User: The target is RelE, a toxin from a Candidatus Woykebacteria toxin–antitoxin module, and the binder is a nanobody. Numbering simply runs along each chain as shown, not by an antibody scheme.
Target sequence: MKIFVDSRIESFLDKLTSVEKARLRRYRKLLEEYGLFLPEPYLKKLGKDLWELRPGNVRILFTGKKDKIIFAHAFY
Starting binder: QVKLEESGGGLVQAGGSLRLSCAASGSISSIIAIGWFRQAPGKEREFVADIGSFIPKIYYADSVKGRFTIYRDNYKNTVYLQMNSLKPEDTAVYYCNAEDVARNKQYWGQGTQVTVSS

The two are predicted to dock like this:
Amino acid sequence: MKIFVDSRIESFLDKLTSVEKARLRRYRKLLEEYGLFLPEPYLKKLGKDLWELRPGNVRILFTGKKDKIIFAHAFY
Amino acid sequence: QVKLEESGGGLVQAGGSLRLSCAASGSISSIIAIGWFRQAPGKEREFVADIGSFIPKIYYADSVKGRFTIYRDNYKNTVYLQMNSLKPEDTAVYYCNAEDVARNKQYWGQGTQVTVSS
């Protein structure tokens, strides 16, 4: 699946530490390869069409349709 | 609680080899990945390599690909970093790191010094 990043969260992601960025990179690669079949504990379903990726202490809310994943919100 | 104990650091000539070990103990069933970071004086701690526990995918930093190999011994709950063709630029304190998703925590070892002389 392809991952798209909402421009509003790009500055948050750019400010992550090198450790946090490395974790996010690993989780993104797994999500691209396995999509929504990626099991817990990598993904947490929060509701209809809403998921949470949990790389370390960073939280990324995302939605998925067809072959696309959109990172919509990011926070600690 | 999870405890990480590193070993295998030391002084080596450029071109030489070392093998680092990270022994994990305690409540390790929720550890999703174990890996290595390193920190040289005056620099940020940087990623070296990790190996997934649940999905055993391996990732390397570009600067170490082809020279370093990470692998796991499941019987000993130990992750190894084989470091070959060492360069002075590899000089750093190497830290083992484990990510515990269920507890929303990460664990760090005390670090082991690797010094590569020219």
């Amino acid at each position: 699946m392809k991952i798209f990043v909402d421009s509003r969260i790009e500055s948050f992601l750019d400010k992550l530490t090198s450790v946090e960025k490395a974790r996010l990179r690993r989780y993104r690669k797994l999500l691209e390869e396995y999509g929504l079949f990626l099991p817990e504990p990598y993904l947490k379903k929060l509701g209809k069409d809403l998921w949470e990726l949990r790389p370390g202490n960073v939280r990324i809310l995302f939605t998925g349709k067809k072959d696309k994943i959109i990172f919509a919100h990011a926070f600690y | 609680q999870v405890k990480l104990e590193e070993s295998g650091g030391g002084l080596v000539q450029a071109g030489g080899s070392l093998r680092l070990s990270c022994a994990a103990s305690g409540s390790i069933s929720s550890i999703i990945a174990i890996g290595w970071f390193r920190q040289a004086p005056g620099k940020e701690r940087e990623f070296v390599a990790d190996i997934g526990s649940f999905i055993p995918k391996i990732y390397y930093a570009d600067s170490v690909k082809g020279r370093f190999t990470i692998y796991r011994d499941n019987y000993k709950n130990t992750v190894y970093l084989q470091m070959n063709s060492l360069k002075p630029e590899d000089t750093a304190v190497y830290y083992c790191n484990a990510e515990d998703v269920a507890r929303n925590k990460q664990y760090w070892g005390q670090g082991t010094q690797v010094t590569v002389s020219s």
Which surface of the target does the binder cover?

Model: Mostly a helical face rich in positive charge. Target Arg23 and Arg26 sit beside Tyr27, Lys29 and Leu30, with Val19 and Ala22 at one edge and Glu33, Tyr34, Pro41 and Tyr42 at another. The binder's CDR2 and CDR3 do most of the work, helped by Ile32 in CDR1 and a few framework residues. Everything here, structures and binding outcomes alike, is computed; nothing has been measured.

User: Take D50A, in CDR2. Is this mutant predicted to bind the target less well than the parent sequence?

Model: Yes, less well, so the parent stays. Asp50 forms a salt bridge with target Arg26; Ala50 still touches that arginine but has no charge to pair with it. Glu99 in CDR3 also loses contacts with target Tyr27 and Gly56. The missing negative charge is the likely reason.

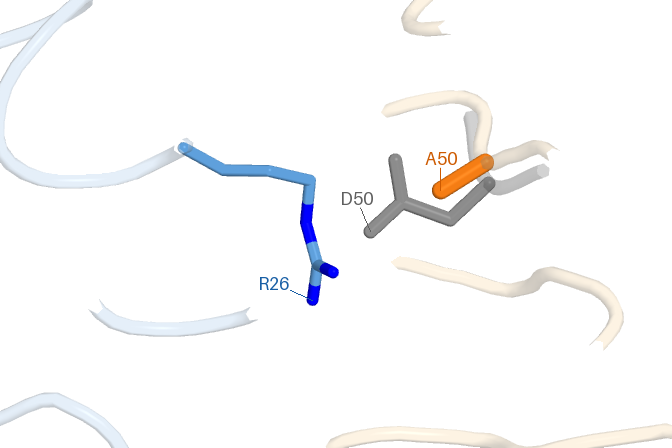
Close-up of D50A beside target Arg26, with the old side chain gray, the new one orange and the target blue. Dashes in these pictures mark polar contacts in a single prediction; the text follows the consensus of the predictions, so the two can differ.

User: Hypothetically, would I32L/Y59F/N97V/N104Q make the binder worse or better? That is one mutation in CDR1, one in CDR2 and two in CDR3.

Model: Neither, by prediction; the parent is kept. Leu32 holds Ile32's contacts with target Pro41 and Tyr42 and adds Tyr27. Phe59 stays against Arg26 and Lys29 and reaches Leu30. Gln104 keeps Asn104's hydrogen bond to Arg59, but Val97 gives up Asn97's hydrogen bond to Arg23. Small apolar gains may offset that polar loss.

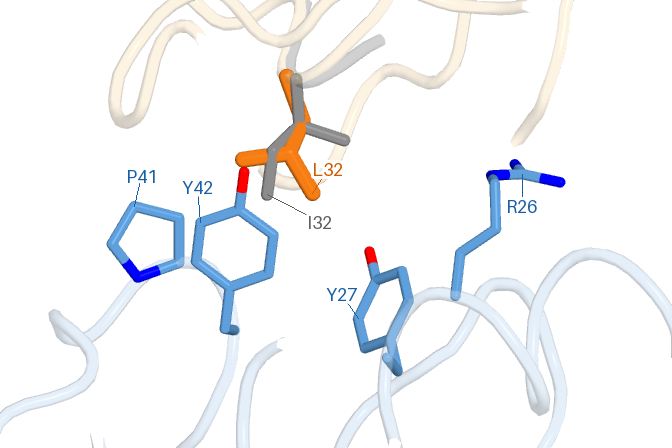
Close-up of I32L with target Arg26, Tyr27, Pro41 and Tyr42.

User: Does N97T alone, in CDR3, weaken the predicted interaction?

Model: No, the interaction is predicted to tighten, and N97T joins the parent sequence. The contacts don't explain why. Asn97 hydrogen-bonds to target Arg23, while Thr97 has no steady partner. Nearby, Glu99 loses its hydrogen bond to the backbone of Gly56, and Asn104 switches its hydrogen bond from Arg59 to Asn57.

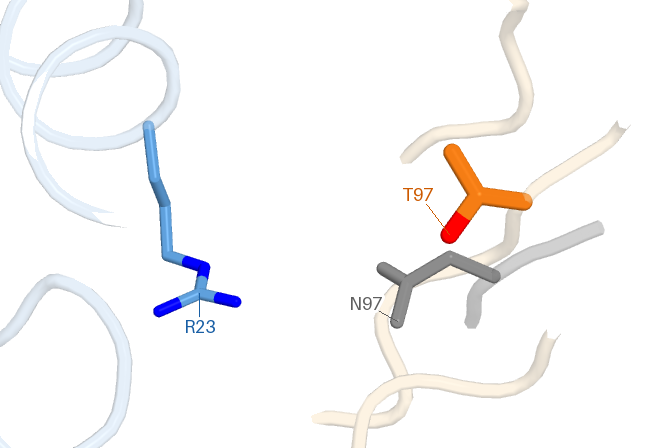
Close-up of N97T near target Arg23.

User: Next is I32E/E99A/N104T/Q106Y, one mutation in CDR1 and three in CDR3. Is this mutant expected to bind less well than the parent sequence?

Model: No, about equally well, so the parent is unchanged. Ala99 loses Glu99's salt bridge with target Arg23 and its hydrogen bond to Tyr27. Meanwhile Glu32 gains a salt bridge with Arg26 and a hydrogen bond to Tyr42. Thr104 swaps a hydrogen bond to Asn57 for contact with Gly56, and Tyr106 touches Val19 as well as Arg23. One acid may be standing in for another.

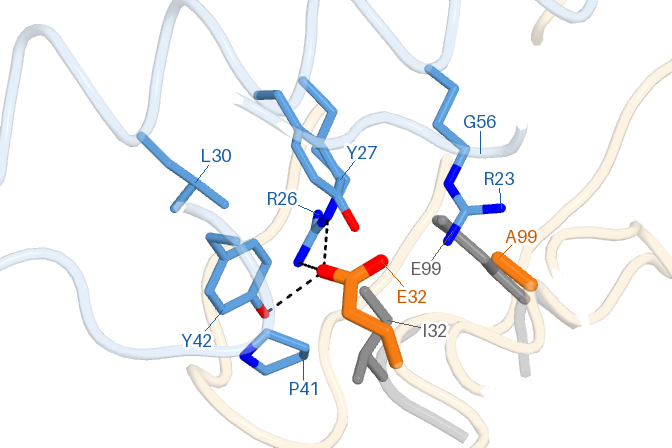
Close-up of I32E and E99A with target Arg23, Arg26, Tyr27, Leu30, Pro41, Tyr42 and Gly56.

User: Would F54W/T97N/E99D/K105R make the binder worse or better? The first is in CDR2, the rest in CDR3, and T97N restores the original asparagine.

Model: Better, according to the prediction, and all four mutations are carried forward. The binder also shifts on the target. Trp54 rests on target Tyr42, where Phe54 touched Pro39. Asn97 hydrogen-bonds to Arg26, and Asp99 forms salt bridges with both Arg23 and Arg26, where Glu99 paired only with Arg23. Arg105, like Lys105 before it, makes little contact. The extra charge pairing may help, but the four mutations can't be separated.

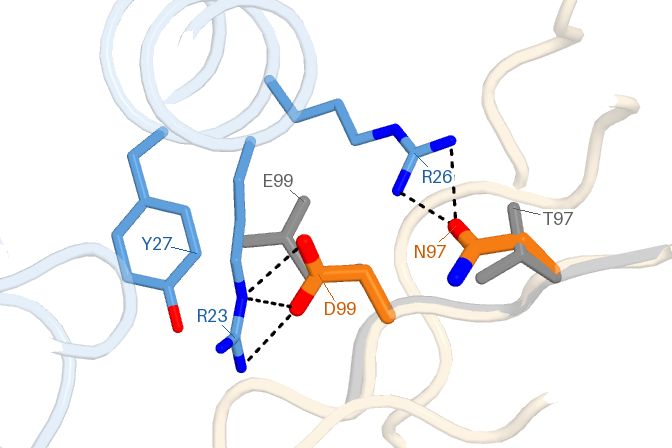
Close-up of E99D and T97N with target Arg23, Arg26 and Tyr27, the old binder laid onto the new pose.

User: Does Y59G, in CDR2, weaken the modelled interaction?

Model: Yes, it is predicted to weaken it, and the parent stays. In the shifted pose Tyr59 lies against target Arg25. Gly59 has no side chain and touches nothing steadily, so lost contact area is the probable cause.

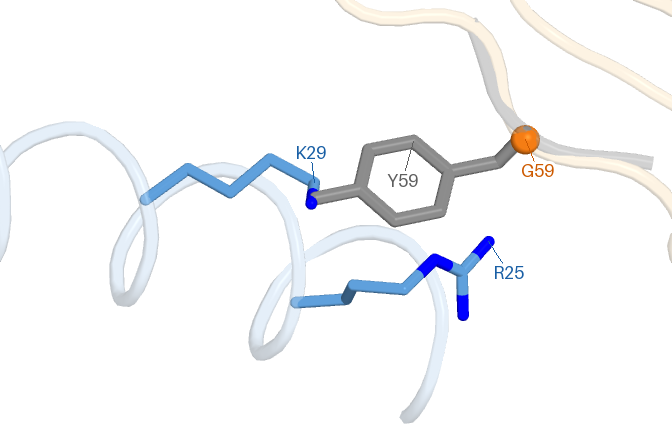
Close-up of Y59G with target Arg25 and Lys29.

User: Is the I55V mutant, also in CDR2, predicted to bind less well than the parent sequence?

Model: No, just as well, so nothing changes. Ile55 sits among target Lys29, Leu30, Glu33 and Tyr34. Val55 keeps all but Leu30. Valine is only slightly smaller and equally apolar, which probably explains the tolerance.

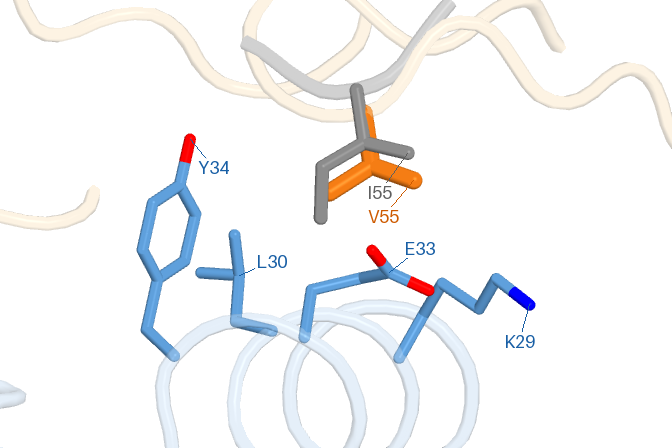
Close-up of I55V with target Lys29, Leu30, Glu33 and Tyr34.

User: Suppose Y59G comes with N97E, in CDR3. Worse or better?

Model: Neither, by prediction, and the parent is kept. Gly59 again loses the contact with target Arg25, and Asp50 loses its salt bridge there. But Glu97 forms a salt bridge with Arg26, where Asn97 had a hydrogen bond. Since Y59G alone is predicted to be harmful, the new negative charge may compensate.

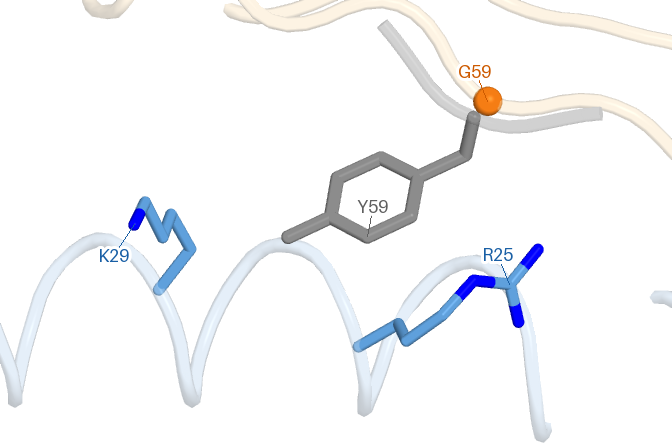
Close-up of Y59G with target Arg25 and Lys29.

User: Does I55W/R105I, one mutation in CDR2 and one in CDR3, weaken the predicted interaction?

Model: No, it is essentially unaffected, so the parent remains. Trp55 keeps all four of Ile55's target neighbors: Lys29, Leu30, Glu33 and Tyr34. Arg105 barely reaches target Arg23, whereas Ile105 makes a hydrogen bond to it through its own backbone. Ile32 loses contact with Leu30. The site seems to accept a larger apolar side chain at 55.

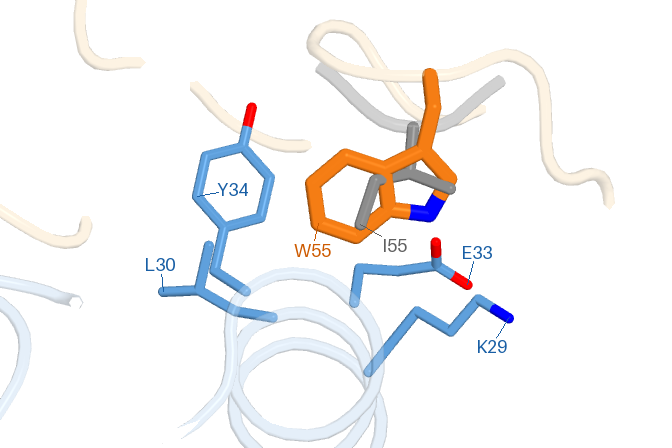
Close-up of I55W with target Lys29, Leu30, Glu33 and Tyr34.

User: Is V101I/Q106L, both in CDR3, predicted to bind less well than the parent sequence?

Model: No, it is predicted to bind better, and both mutations are carried forward. The partners don't change: residue 101 stays on target Tyr27 and Tyr42, and residue 106 on Arg23. Ile101 is a little larger than Val101, and Leu106 is apolar where Gln106 was polar. Greater burial of apolar surface is a plausible reason, though neither mutation is tested alone.

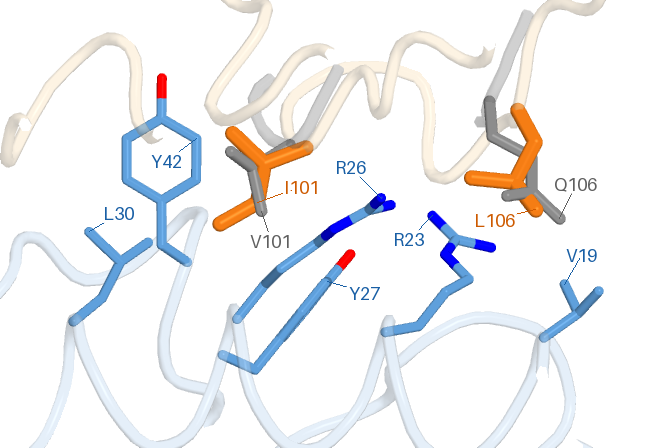
Close-up of V101I and Q106L with target Val19, Arg23, Arg26, Tyr27, Leu30 and Tyr42.

User: Would D50E/I55L/A102L/L106F make it worse or better? Two of these are in CDR2 and two in CDR3.

Model: Much worse, by prediction, so the parent stands. The contacts don't show why. Glu50 keeps Asp50's salt bridges with target Arg25 and Arg26, Leu55 keeps all of Ile55's neighbors, and Phe106 adds Val19 to Arg23. Leu102 barely meets Pro41, as Ala102 barely met Tyr42. The one recorded loss nearby is Lys57's contact with Lys29. No single mutation can be blamed.

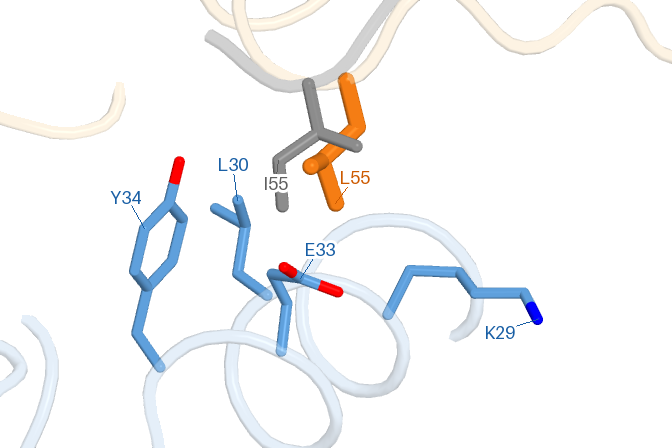
Close-up of I55L with target Lys29, Leu30, Glu33 and Tyr34.

User: Does I55V/A102L, in CDR2 and CDR3, weaken the computed interaction?

Model: No, it is predicted to hold steady, and the parent is retained. Val55 again gives up only target Leu30, and Leu102 has just faint contact with Pro41 and Tyr42. This makes A102L an unlikely sole cause of the previous mutant's large predicted loss.

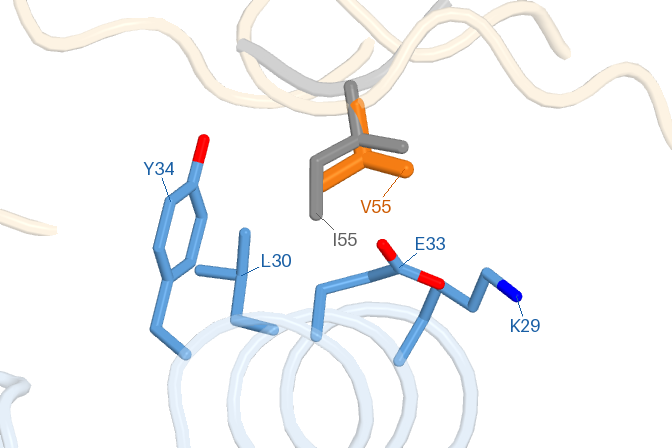
Close-up of I55V with target Lys29, Leu30, Glu33 and Tyr34.

User: Now I32R/I101L/N104Y/L106P, one mutation in CDR1 and three in CDR3. Is it expected to bind less well than the parent sequence?

Model: Yes, far less well, so the parent is kept. The pose shifts. Asn104 had hydrogen bonds to target Arg23 and Tyr27 and to the backbones of Arg54 and Gly56; Tyr104 only touches Asn57. Ile32 lay on Arg26, Tyr27 and Leu30, while Arg32 sits on Pro41 and Tyr42. Leu101 keeps Tyr27 and Tyr42, but Pro106 barely meets Arg23. Losing the hydrogen bonds and adding positive charge near a positive surface could both hurt.

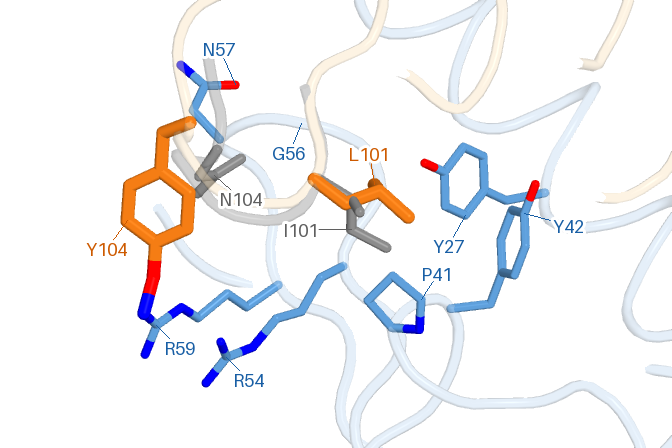
Close-up of N104Y and I101L with target Tyr27, Pro41, Tyr42, Arg54, Gly56, Asn57 and Arg59, the old binder laid onto the new pose.

User: Would I55G, alone in CDR2, make the binder worse or better?

Model: Worse, the prediction says, and the parent stays. Ile55's contacts with target Lys29, Leu30, Glu33 and Tyr34 all vanish, and Ile32 loses Tyr27. Glycine offers no side chain to fill the space, which likely accounts for the drop.

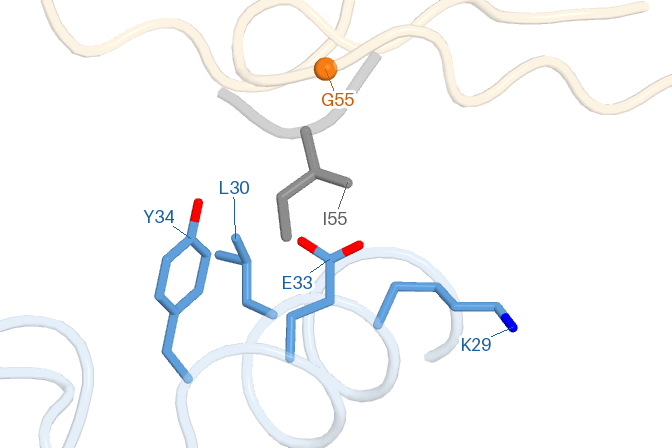
Close-up of I55G with target Lys29, Leu30, Glu33 and Tyr34.

User: Does K57Y/D99E/N104Y/L106F, one mutation in CDR2 and three in CDR3, weaken the predicted interaction?

Model: Yes, it is predicted to weaken it, so the parent is unchanged. Glu99 keeps Asp99's salt bridges with target Arg23 and Arg26, and Tyr57 keeps Lys57's contact with Lys29. Phe106 holds Arg23 and adds Val19. Tyr104, however, replaces Asn104's hydrogen bonds with contacts on Pro41 and Tyr42, and Asp50 loses its salt bridge with Arg25. Those polar losses may outweigh the added contacts, but the mutations come as a set.

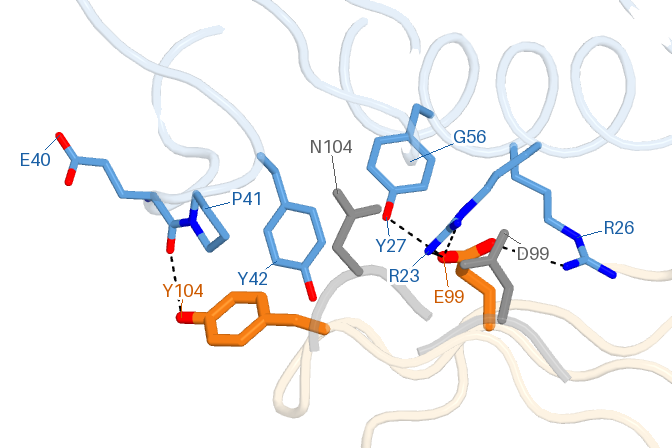
Close-up of N104Y and D99E with target Arg23, Arg26, Tyr27, Glu40, Pro41, Tyr42 and Gly56.

User: And D50Y/D100S/I101N/R105W, the first in CDR2 and the others in CDR3: is this mutant predicted to bind less well than the parent sequence?

Model: Yes, much less well, and the parent is kept. The model gives no dependable placement for this mutant, so its new contacts can't be read. In the parent, Asp50 forms salt bridges with target Arg25 and Arg26, and Ile101 lies on Tyr27 and Tyr42; Asp100 and Arg105 barely touch Arg23. Losing an acid and an apolar anchor together is a reasonable suspicion, not an isolated cause.

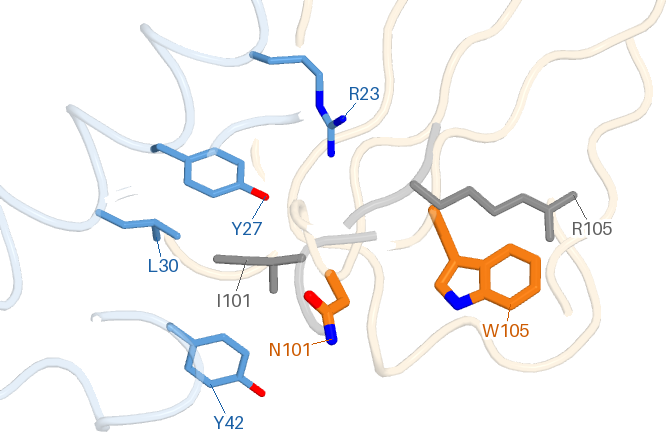
Close-up of I101N and R105W with target Arg23, Tyr27, Leu30 and Tyr42, the mutant laid onto the earlier design's pose.

User: Which design ends up best, and what does this target want from a binder?

Model: The best is the parent sequence that emerged from V101I/Q106L. It is predicted to bind far better than the start, though its modelled interface is only moderately certain. It differs from the start by F54W, E99D, V101I, K105R and Q106L.
Final binder: QVKLEESGGGLVQAGGSLRLSCAASGSISSIIAIGWFRQAPGKEREFVADIGSWIPKIYYADSVKGRFTIYRDNYKNTVYLQMNSLKPEDTAVYYCNADDIARNRLYWGQGTQVTVSS

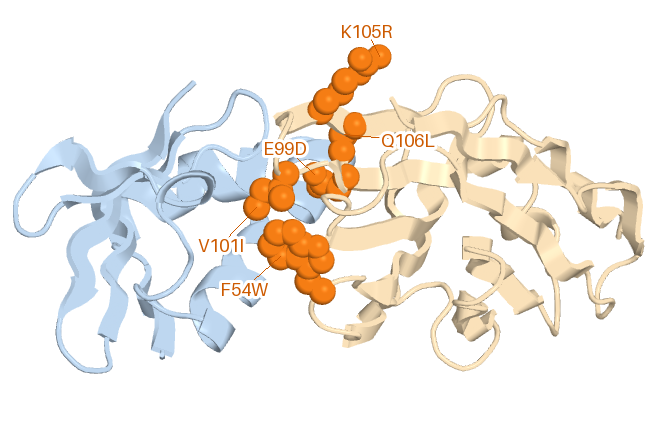
The whole final complex, with the target pale blue, the binder pale orange and the side chains that differ from the start shown as orange spheres.

Model: The predictions favor acids facing the target's arginines. Asp50 matters most clearly, since removing its charge alone costs binding. An acid at 99 looks useful, but its loss was tolerated when Glu32 arrived alongside.

At 55 they favor an apolar side chain against Lys29, Leu30, Glu33 and Tyr34: valine is tolerated and tryptophan appears to be, while glycine is harmful. Tyr59 also earns its place, although Glu97 may make up for its loss.

Ile101 and Leu106 arrived in an improving pair, as Trp54 did in an improving set, so their separate shares are unknown. Asn104 suits the final pose through its hydrogen bonds; both sets carrying Tyr104 lost. Position 97 accepts several side chains, with no clear rule.

What to avoid: glycine at 55 or 59, and loss of the charge at 50. Be wary, with less certainty, of arginine at 32, asparagine at 101, and proline or phenylalanine at 106, which appeared only in losing sets.